The target was the bacterial Phage XkdN-like tail assembly chaperone protein (TAC).

Target sequence: MSKTEIIGQATPEQIQEWKGKNGGVIFKITVTDKEEKKHVCYLRKPRRKDISAASVAARVDQLKFNETLMRQCWLGGDPEIRTDDDLFLAASGQVADIVEVAEAELEKL

Starting antibody Fv, numbered sequentially along each chain: VH: QITLKESGPTLVKPTQTLTLTCTFSGFSLSTSVVTPSWIRQPPGKALEWLASIKRSDGKSYNPSLKSRLTVTKDTSKNQVVLTMTNMDPVDTATYYCARGIFRMILYWGQGTLVTVSS VL: DIQMTQSPSSLSTSVGDRVTITCRASQDISDHLAWYQQKPGKAPKLLIYDATNLLSGVASRFSGSGSGTDFTFTISSLQPEDVATYFCQQIETYPLTFGQGTKLEIK

The two are predicted to dock like this:
Amino acid sequence: MSKTEIIGQATPEQIQEWKGKNGGVIFKITVTDKEEKKHVCYLRKPRRKDISAASVAARVDQLKFNETLMRQCWLGGDPEIRTDDDLFLAASGQVADIVEVAEAELEKL
Amino acid sequence: QITLKESGPTLVKPTQTLTLTCTFSGFSLSTSVVTPSWIRQPPGKALEWLASIKRSDGKSYNPSLKSRLTVTKDTSKNQVVLTMTNMDPVDTATYYCARGIFRMILYWGQGTLVTVSS
Amino acid sequence: DIQMTQSPSSLSTSVGDRVTITCRASQDISDHLAWYQQKPGKAPKLLIYDATNLLSGVASRFSGSGSGTDFTFTISSLQPEDVATYFCQQIETYPLTFGQGTKLEIK
Repeated sequence: MSKTEIIGQATPEQIQEWKGKNGGVIFKITVTDKEEKKHVCYLRKPRRKDISAASVAARVDQLKFNETLMRQCWLGGDPEIRTDDDLFLAASGQVADIVEVAEAELEKL
Repeated sequence: QITLKESGPTLVKPTQTLTLTCTFSGFSLSTSVVTPSWIRQPPGKALEWLASIKRSDGKSYNPSLKSRLTVTKDTSKNQVVLTMTNMDPVDTATYYCARGIFRMILYWGQGTLVTVSS
Repeated sequence: DIQMTQSPSSLSTSVGDRVTITCRASQDISDHLAWYQQKPGKAPKLLIYDATNLLSGVASRFSGSGSGTDFTFTISSLQPEDVATYFCQQIETYPLTFGQGTKLEIK
């Protein structure tokens, strides 16, 4: 197996810095392009206000939900995940998963 | 453009089962963070939440009606379906399909009046 | 379950007057409250989320305030097109619950 190129990967030191500033938990999104290259980005955990703002942005255009949430929670990684249509759509399921994790934690007590 | 279309019978006899379908367009139930909900409003009365279903398929029901309600979704058809058993004339109401995220309702369908009478 | 108690149940006032509607939650819901406008024969329309945040495109004469259990919805200067029923909804937890509504009319 040849090594796979990974675009946007953060260093262990950067990841540790982000975790330290963001309550110990951050999320990594990985998408694969048509050339089998991997693109990654990193988000902090969404807060209720991030979800509310993204929800309102999505009132007439659902793609605005992911765009707004990724912008608000963005720590670093490959910015093409936000700007390239194919990468953006490929990331949409993982964005939804991250939000549903945050929402489930907000529903606990 | 986002649209929500309620479909189903407008007249139901007492004891029958009501089935309402909401068809969404302009977004995908499989990839979008949305929580579809069903809410009803008897003529001249307050809104009453019935059920919600998350993208993860987690379901929530009004506890006073839970034994009579089932909500499901079919992501291949982009539809959410409400079933309500043992209909009674007091269940006469406009039934709304709604698009929200978690507990905030952002967009309501036009509603469908369901009359329950002999 | 969180009960939402809304007052007054109806209100009749003049164009240009300040309108105040209150909503009380049976327990602390932080700022997790929405306000809706419903015109006769129409579906509800969201105006305010998280107690104070006005949606884009909603007139600036509408505002919301409060946190915890006591919330206020205000129309600073009533206009003819504001004739509607207004209600709150707590967005804190399931089951979702709504205020009974305030029917607003012009004298």

All structures and outcomes below were computed, not measured.

The first variant combined heavy F102L with light H32D. Heavy Phe102 lay against target Ile51, Val99 and Glu103, while light His32 hydrogen-bonded to target Arg48. Taken together, the substitutions were predicted to disfavor binding, and the starting design was retained. Heavy Leu102 touched target Arg48, Ile51, Glu103 and Leu106, and light Asp32 formed a salt bridge with the same arginine. Elsewhere, heavy Arg99 lost its hydrogen bonds to the target backbone, which may have outweighed the new charge pair.

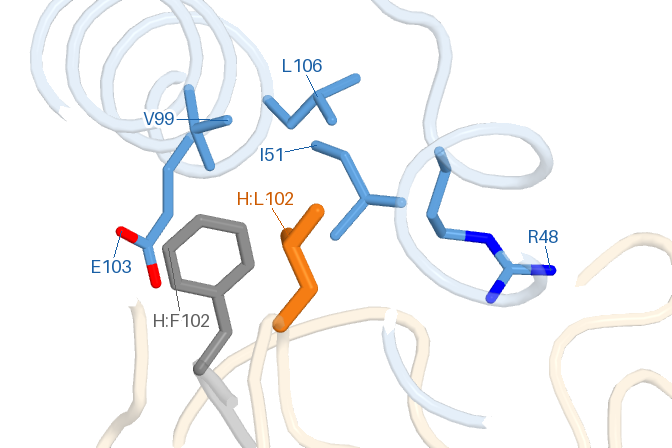
Heavy F102L, with the old side chain gray, the new one orange, and target Arg48, Ile51, Val99, Glu103 and Leu106 blue. Throughout, dashed lines are the polar contacts of just the one model drawn; some don't hold up in repeat predictions, and the text doesn't count them.

The binder was next changed by heavy S32D, at a CDR-H1 serine resting against target Gln62. What followed was an enhancement of predicted binding, and this became the best design so far. The aspartate kept the same partner, while heavy Phe102 gained contact with target Arg48. These small differences did not clearly explain the gain.

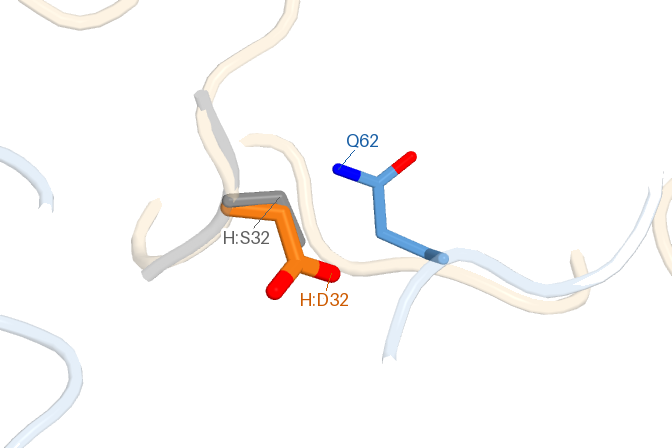
Heavy S32D beside target Gln62.

Heavy R55Y and R99H replaced two arginines. Heavy Arg55, in CDR-H2, formed salt bridges with target Asp97 and Glu100, and heavy Arg99, in CDR-H3, hydrogen-bonded to target Gln62 and the backbone of Ala58 and Arg59. Under these substitutions, the interface was expected to become much weaker, and both were discarded. The tyrosine kept only a contact with target Ala96, and the histidine scarcely reached target Gln62. Neither offered arginine's combination of reach, charge and hydrogen-bond donors, which probably accounted for the loss.

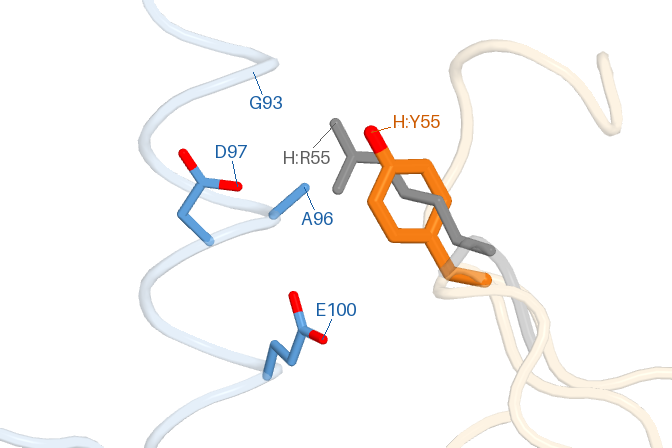
Heavy R55Y near target Ala96, Asp97 and Glu100.

Heavy L106Q altered a CDR-H3 leucine touching target Ser55, and light E92Y a CDR-L3 glutamate with no consistent partner. With both made, modelled binding was compromised, so neither was kept. The glutamine hydrogen-bonded to target Ser55, and the tyrosine made a backbone hydrogen bond with target Arg48. However, light Asp50 lost a salt bridge to target Arg48, and heavy Arg99 a bond to the backbone of target Arg59. The new bonds may not have repaid those losses.

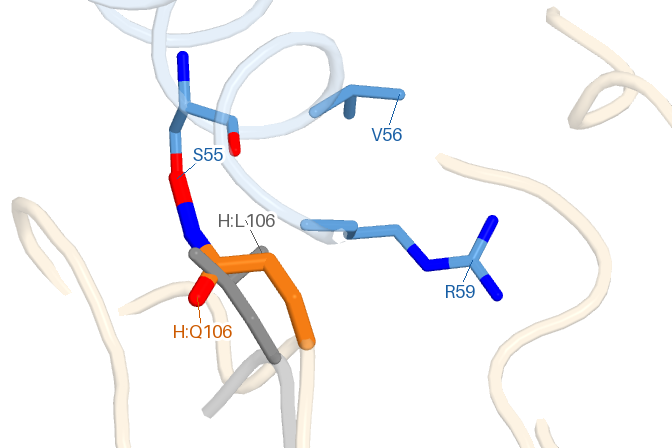
Heavy L106Q beside target Ser55, Val56 and Arg59.

Another variant joined heavy F102L and L106T with light E92D. Heavy Phe102 sat among target Arg48, Ile51, Glu103 and Leu106, heavy Leu106 met target Ser55, and light Glu92 had no lasting contact. Predicted binding improved over the best design so far, and all three were carried forward.

The new leucine kept most of the phenylalanine's partners, and the aspartate remained unengaged. The threonine still touched target Ser55 while adding packing and a backbone hydrogen bond with target Arg59. A closer fit against that helix may have helped, although no substitution could be credited individually.

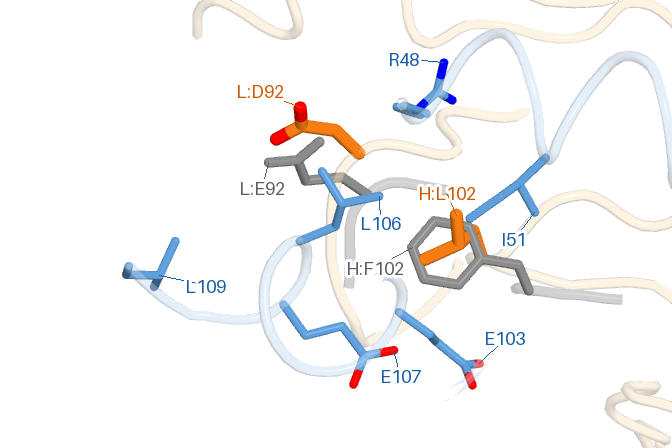
Heavy F102L and light E92D with target Arg48, Ile51, Glu103, Leu106, Glu107 and Leu109.

Heavy K54R and R55H were then combined with light L55W. Heavy Lys54 paired with target Glu107, heavy Arg55 paired with target Asp97 and Glu100, and light Leu55, in CDR-L2, leaned on target Val56 and Arg59. As a group, they appeared in the prediction to disfavor binding strongly, and were dropped. The variant could not be placed reliably on the target, leaving its contacts unknown. A mostly neutral histidine facing acidic residues and a bulky tryptophan against a helix were both plausible liabilities.

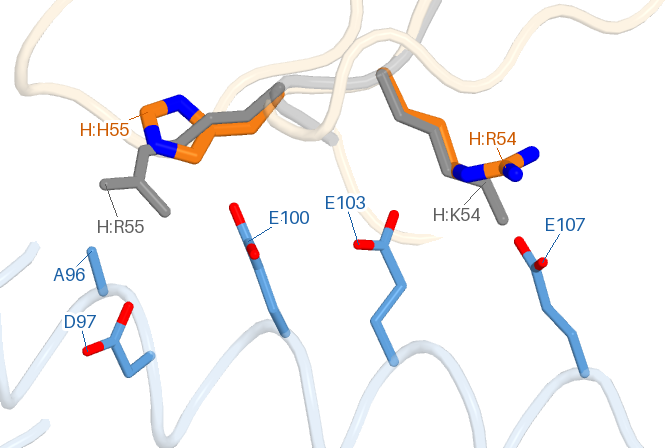
Heavy K54R and R55H, laid onto the earlier design's pose, near target Asp97, Glu100, Glu103 and Glu107.

The binder was changed at adjacent CDR-H3 positions by heavy G100Y and I101K. The glycine only grazed target Ser55, and the isoleucine rested on target Ile51. What followed was severe impairment of computed binding, and the pair was rejected. No dependable binding orientation emerged. The large ring may have distorted the loop, or the lysine may have brought charge into a nonpolar site.

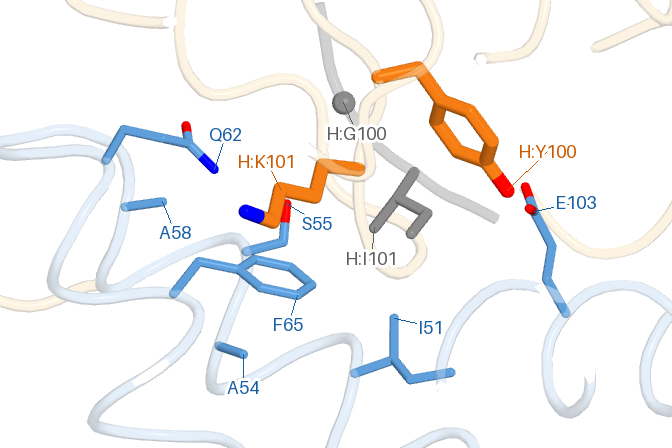
Heavy G100Y and I101K, laid onto the earlier design's pose, near target Ile51, Ser55, Phe65 and Glu103.

Heavy D32S, R103S and T106L came next. Heavy Asp32 touched target Gln62, heavy Arg103 formed a salt bridge with target Glu107 while lying close to the like-charged Arg48, and heavy Thr106 engaged target Ser55 and Arg59. Under this combination, the modelled interface became weaker, and the best design so far stood.

Heavy Ser32 still met target Gln62, but heavy Ser103 made no persistent contact. The leucine lay along target Ser55, Val56 and Arg59 without the threonine's backbone hydrogen bond. The cost could have come from shortening the arginine or from reversing earlier substitutions.

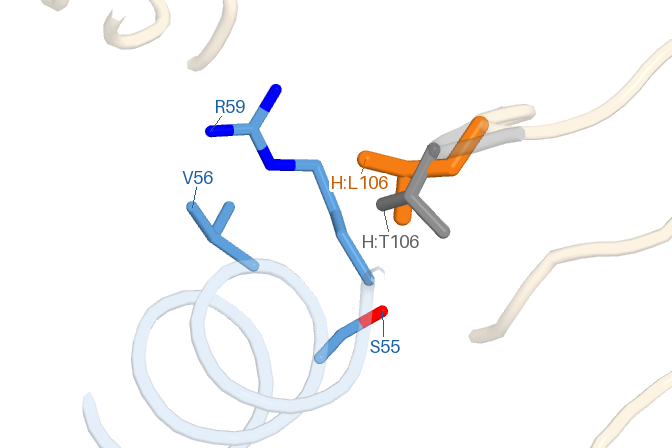
Heavy T106L beside target Ser55, Val56 and Arg59.

Heavy D32S was also tried with heavy I101T and L102F. The aspartate touched target Gln62, the isoleucine target Ile51, and the leucine target Ile51, Glu103 and Leu106. With these made, binding was expected to be compromised, and none was adopted. The threonine hydrogen-bonded to target Ser55 and reached Phe65, while the phenylalanine left target Ile51 for Arg48 and Glu107. Heavy Arg103 lost its salt bridge. The loop may have fitted less well, though giving up heavy Asp32 could also have contributed.

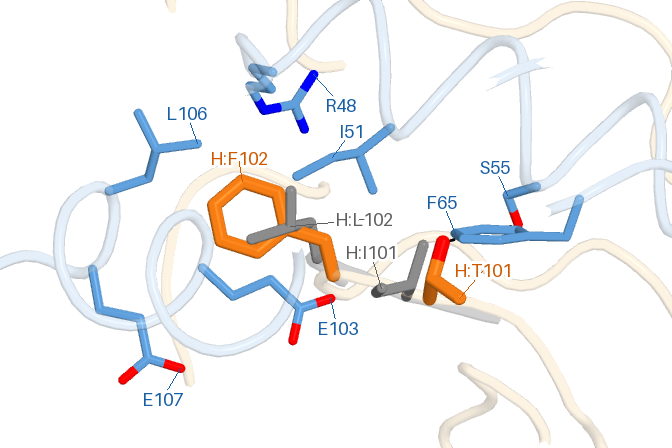
Heavy L102F and I101T among target Arg48, Ile51, Ser55, Phe65, Glu103, Leu106 and Glu107.

Heavy G100T put a small, branched side chain where glycine had just brushed target Ser55. Taken on its own, it was predicted to disfavor binding strongly, so glycine stayed. The threonine found no stable partner, heavy Ile101 shifted from target Ile51 to Ser55 and Phe65, and heavy Arg99 lost its bond to the backbone of target Ala58. Glycine tolerates tight spaces and unusual backbone angles, and probably let the loop position its neighbors.

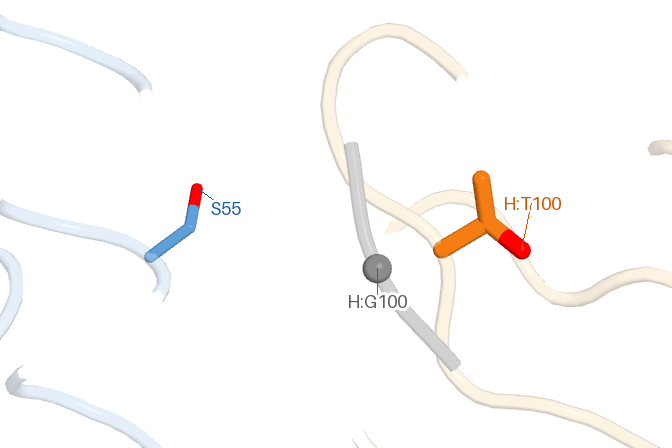
Heavy G100T beside target Ser55.

The binder was then changed by heavy R99K and G100K. The arginine hydrogen-bonded to target Gln62 and the Ala58 backbone, while the glycine skimmed target Ser55. The predicted consequence was a large impairment, and both were set aside. Heavy Lys99 preserved those hydrogen bonds, heavy Lys100 made only a glancing contact with target Glu107, and heavy Arg103 lost its salt bridge to that glutamate. Given the result of G100T, losing glycine was the likelier cause.

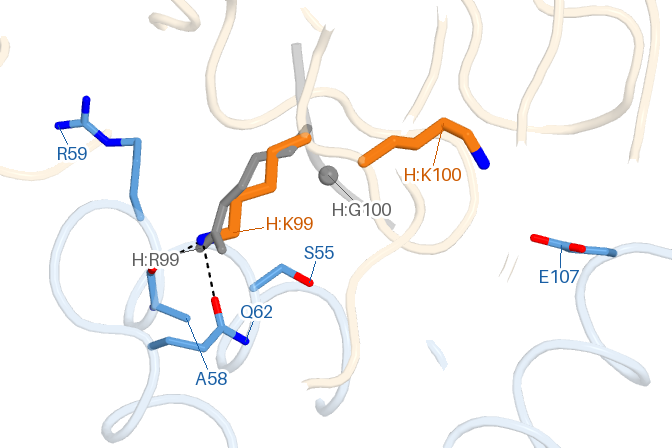
Heavy R99K and G100K with target Ser55, Ala58, Arg59, Gln62 and Glu107.

Heavy R99A and L102V were accompanied by light H32Y. Heavy Arg99 bonded to target Ala58 and Gln62, heavy Leu102 nestled among target Ile51, Glu103 and Leu106, and light His32, in CDR-L1, lay against target Arg48. Under these substitutions, the interface was computed to become weaker, and they were not retained.

The alanine lost the arginine's contacts, although heavy Tyr107 took over the bond to the target Ala58 backbone. The valine made backbone hydrogen bonds with target Arg48 and Glu103 but no longer reached target Leu106, and light Tyr32 kept the histidine's partner. The added bonds may have compensated only partly for the shortened side chains.

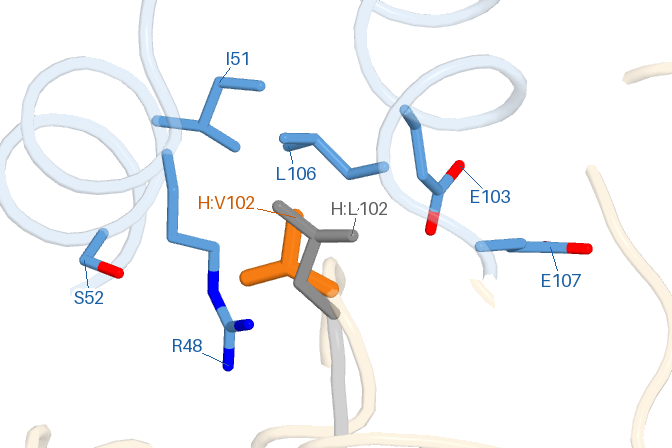
Heavy L102V among target Arg48, Ile51, Glu103 and Leu106.

Heavy L102N was paired with light D50S. The leucine contacted target Ile51, Glu103 and Leu106, while the CDR-L2 aspartate formed salt bridges with target Arg48 and Lys49 and a hydrogen bond with Ser52. With both made, predicted binding was badly compromised, and the variant was abandoned. The asparagine offered only a backbone hydrogen bond with target Glu103, and the serine hardly reached target Ser52. Light Asp31 also lost its salt bridge with target Lys49. Losing nonpolar packing and charge pairing together probably explained the large decline.

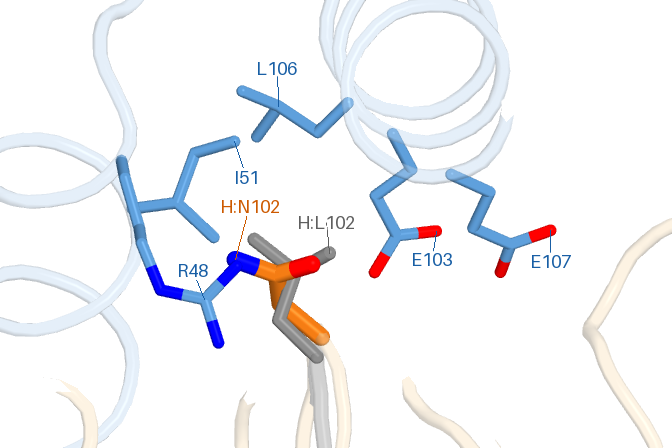
Heavy L102N among target Arg48, Ile51, Glu103, Leu106 and Glu107.

Heavy R103M and M104L altered neighboring CDR-H3 residues. The arginine paired with target Glu107 but sat near the positive target Arg48, and the methionine rested on target Ser52. Modelled binding improved over the best design so far, and both were carried forward.

Heavy Met103 gave up the salt bridge and lightly touched target Arg48, heavy Leu104 stayed on target Ser52, and heavy Thr106 gained target Val56. Relief of charge repulsion may have helped. Yet R103S had also removed that charge in a variant that fared worse, so the accompanying substitutions or side-chain shape presumably mattered too.

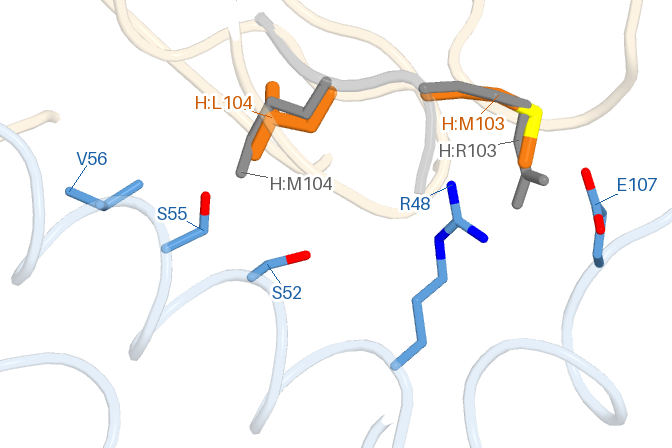
Heavy R103M and M104L with target Arg48, Ser52, Ser55, Val56 and Glu107.

Light I91Q replaced a CDR-L3 isoleucine whose backbone hydrogen-bonded to target Arg48. Taken on its own, it appeared binding-neutral in the prediction and was not adopted. Glutamine made the same bond, suggesting that this main-chain contact depended little on the side chain.

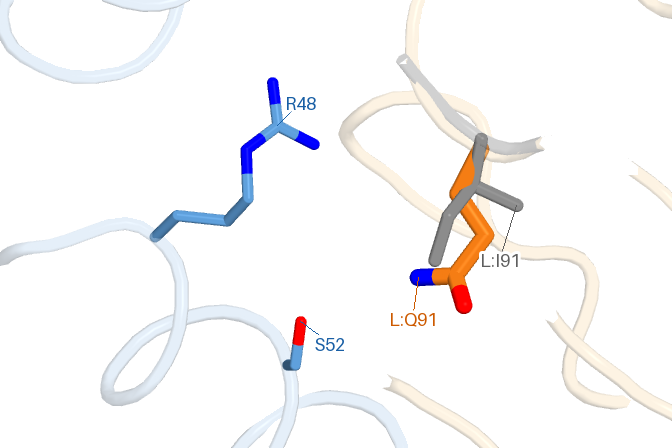
Light I91Q near target Arg48 and Ser52.

The light chain was changed by Y49H, D50E and T93R. Its framework Tyr49 lay on target Ser52 and Val56, its Asp50 paired with target Lys49, and its Thr93 touched target Lys108 and Leu109. No net effect on computed binding followed, and the best design so far was unchanged. The histidine kept the tyrosine's partners, the glutamate engaged target Arg48 and Ser52, and the arginine met the like-charged target Lys108. The changes may have been individually mild or may have offset one another.

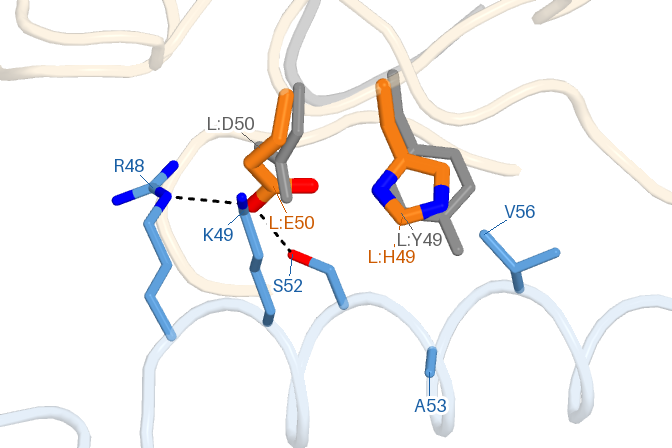
Light D50E and Y49H with target Arg48, Lys49, Ser52 and Val56.

Heavy L102W enlarged the leucine seated among target Arg48, Ile51, Glu103 and Leu106. Under this substitution, the interface was predicted to become weaker, and leucine was retained. Tryptophan kept all those partners and added target Val99 and Ala102, while heavy Ile101 lost contact with target Glu103. The contacts alone did not explain the decline, although the large ring may have strained the loop's fit.

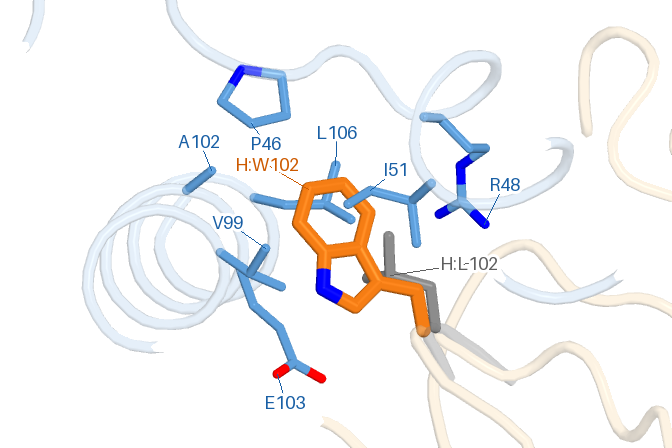
Heavy L102W among target Arg48, Ile51, Val99, Ala102, Glu103 and Leu106.

The best design overall carried heavy S32D, F102L, R103M, M104L and L106T with light E92D. It was predicted to bind far better than the starting design, through a confidently modelled interface.

Final sequence: VH: QITLKESGPTLVKPTQTLTLTCTFSGFSLSTDVVTPSWIRQPPGKALEWLASIKRSDGKSYNPSLKSRLTVTKDTSKNQVVLTMTNMDPVDTATYYCARGILMLITYWGQGTLVTVSS VL: DIQMTQSPSSLSTSVGDRVTITCRASQDISDHLAWYQQKPGKAPKLLIYDATNLLSGVASRFSGSGSGTDFTFTISSLQPEDVATYFCQQIDTYPLTFGQGTKLEIK

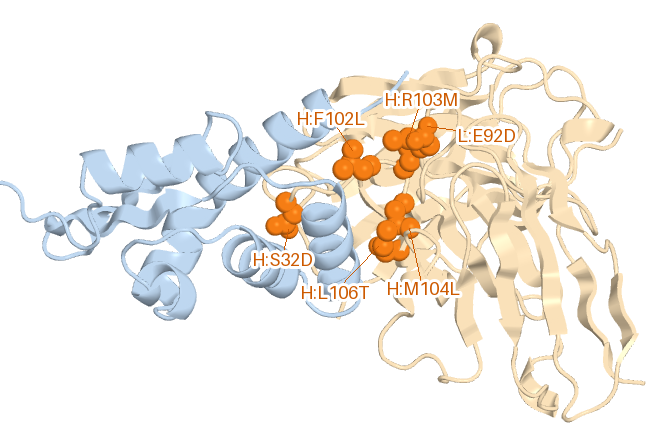
The final complex, with the target pale blue, the binder pale orange and the side chains differing from the start as orange spheres.

The predictions favored a largely nonpolar CDR-H3 against the target's helices, with heavy Ile101 and Leu102 on target Ile51, heavy Leu104 on target Ser52, and an uncharged heavy Met103 near target Arg48. Polar residues flanked this core: heavy Thr106 along target Ser55, Val56 and Arg59, and heavy Arg99 donating hydrogen bonds to target Ala58 and Gln62. Single substitutions gave the clearest preferences, namely aspartate over serine at heavy 32, glycine over threonine at heavy 100, and leucine over tryptophan at heavy 102.

Around the core, the favored design matched the target's charges. Heavy Lys54 and Arg55 faced target Glu107, Asp97 and Glu100, light Asp31 and Asp50 faced target Lys49, and light Asp92 faced target Lys108. Light 91, which bonded through its backbone, tolerated glutamine. The predictions argued against adding a side chain at heavy 100 or great bulk at heavy 102. With less certainty, because the substitutions came in groups, they also argued against polar residues at heavy 101 and 102 and against removing the charge at heavy 55, heavy 99 or light 50.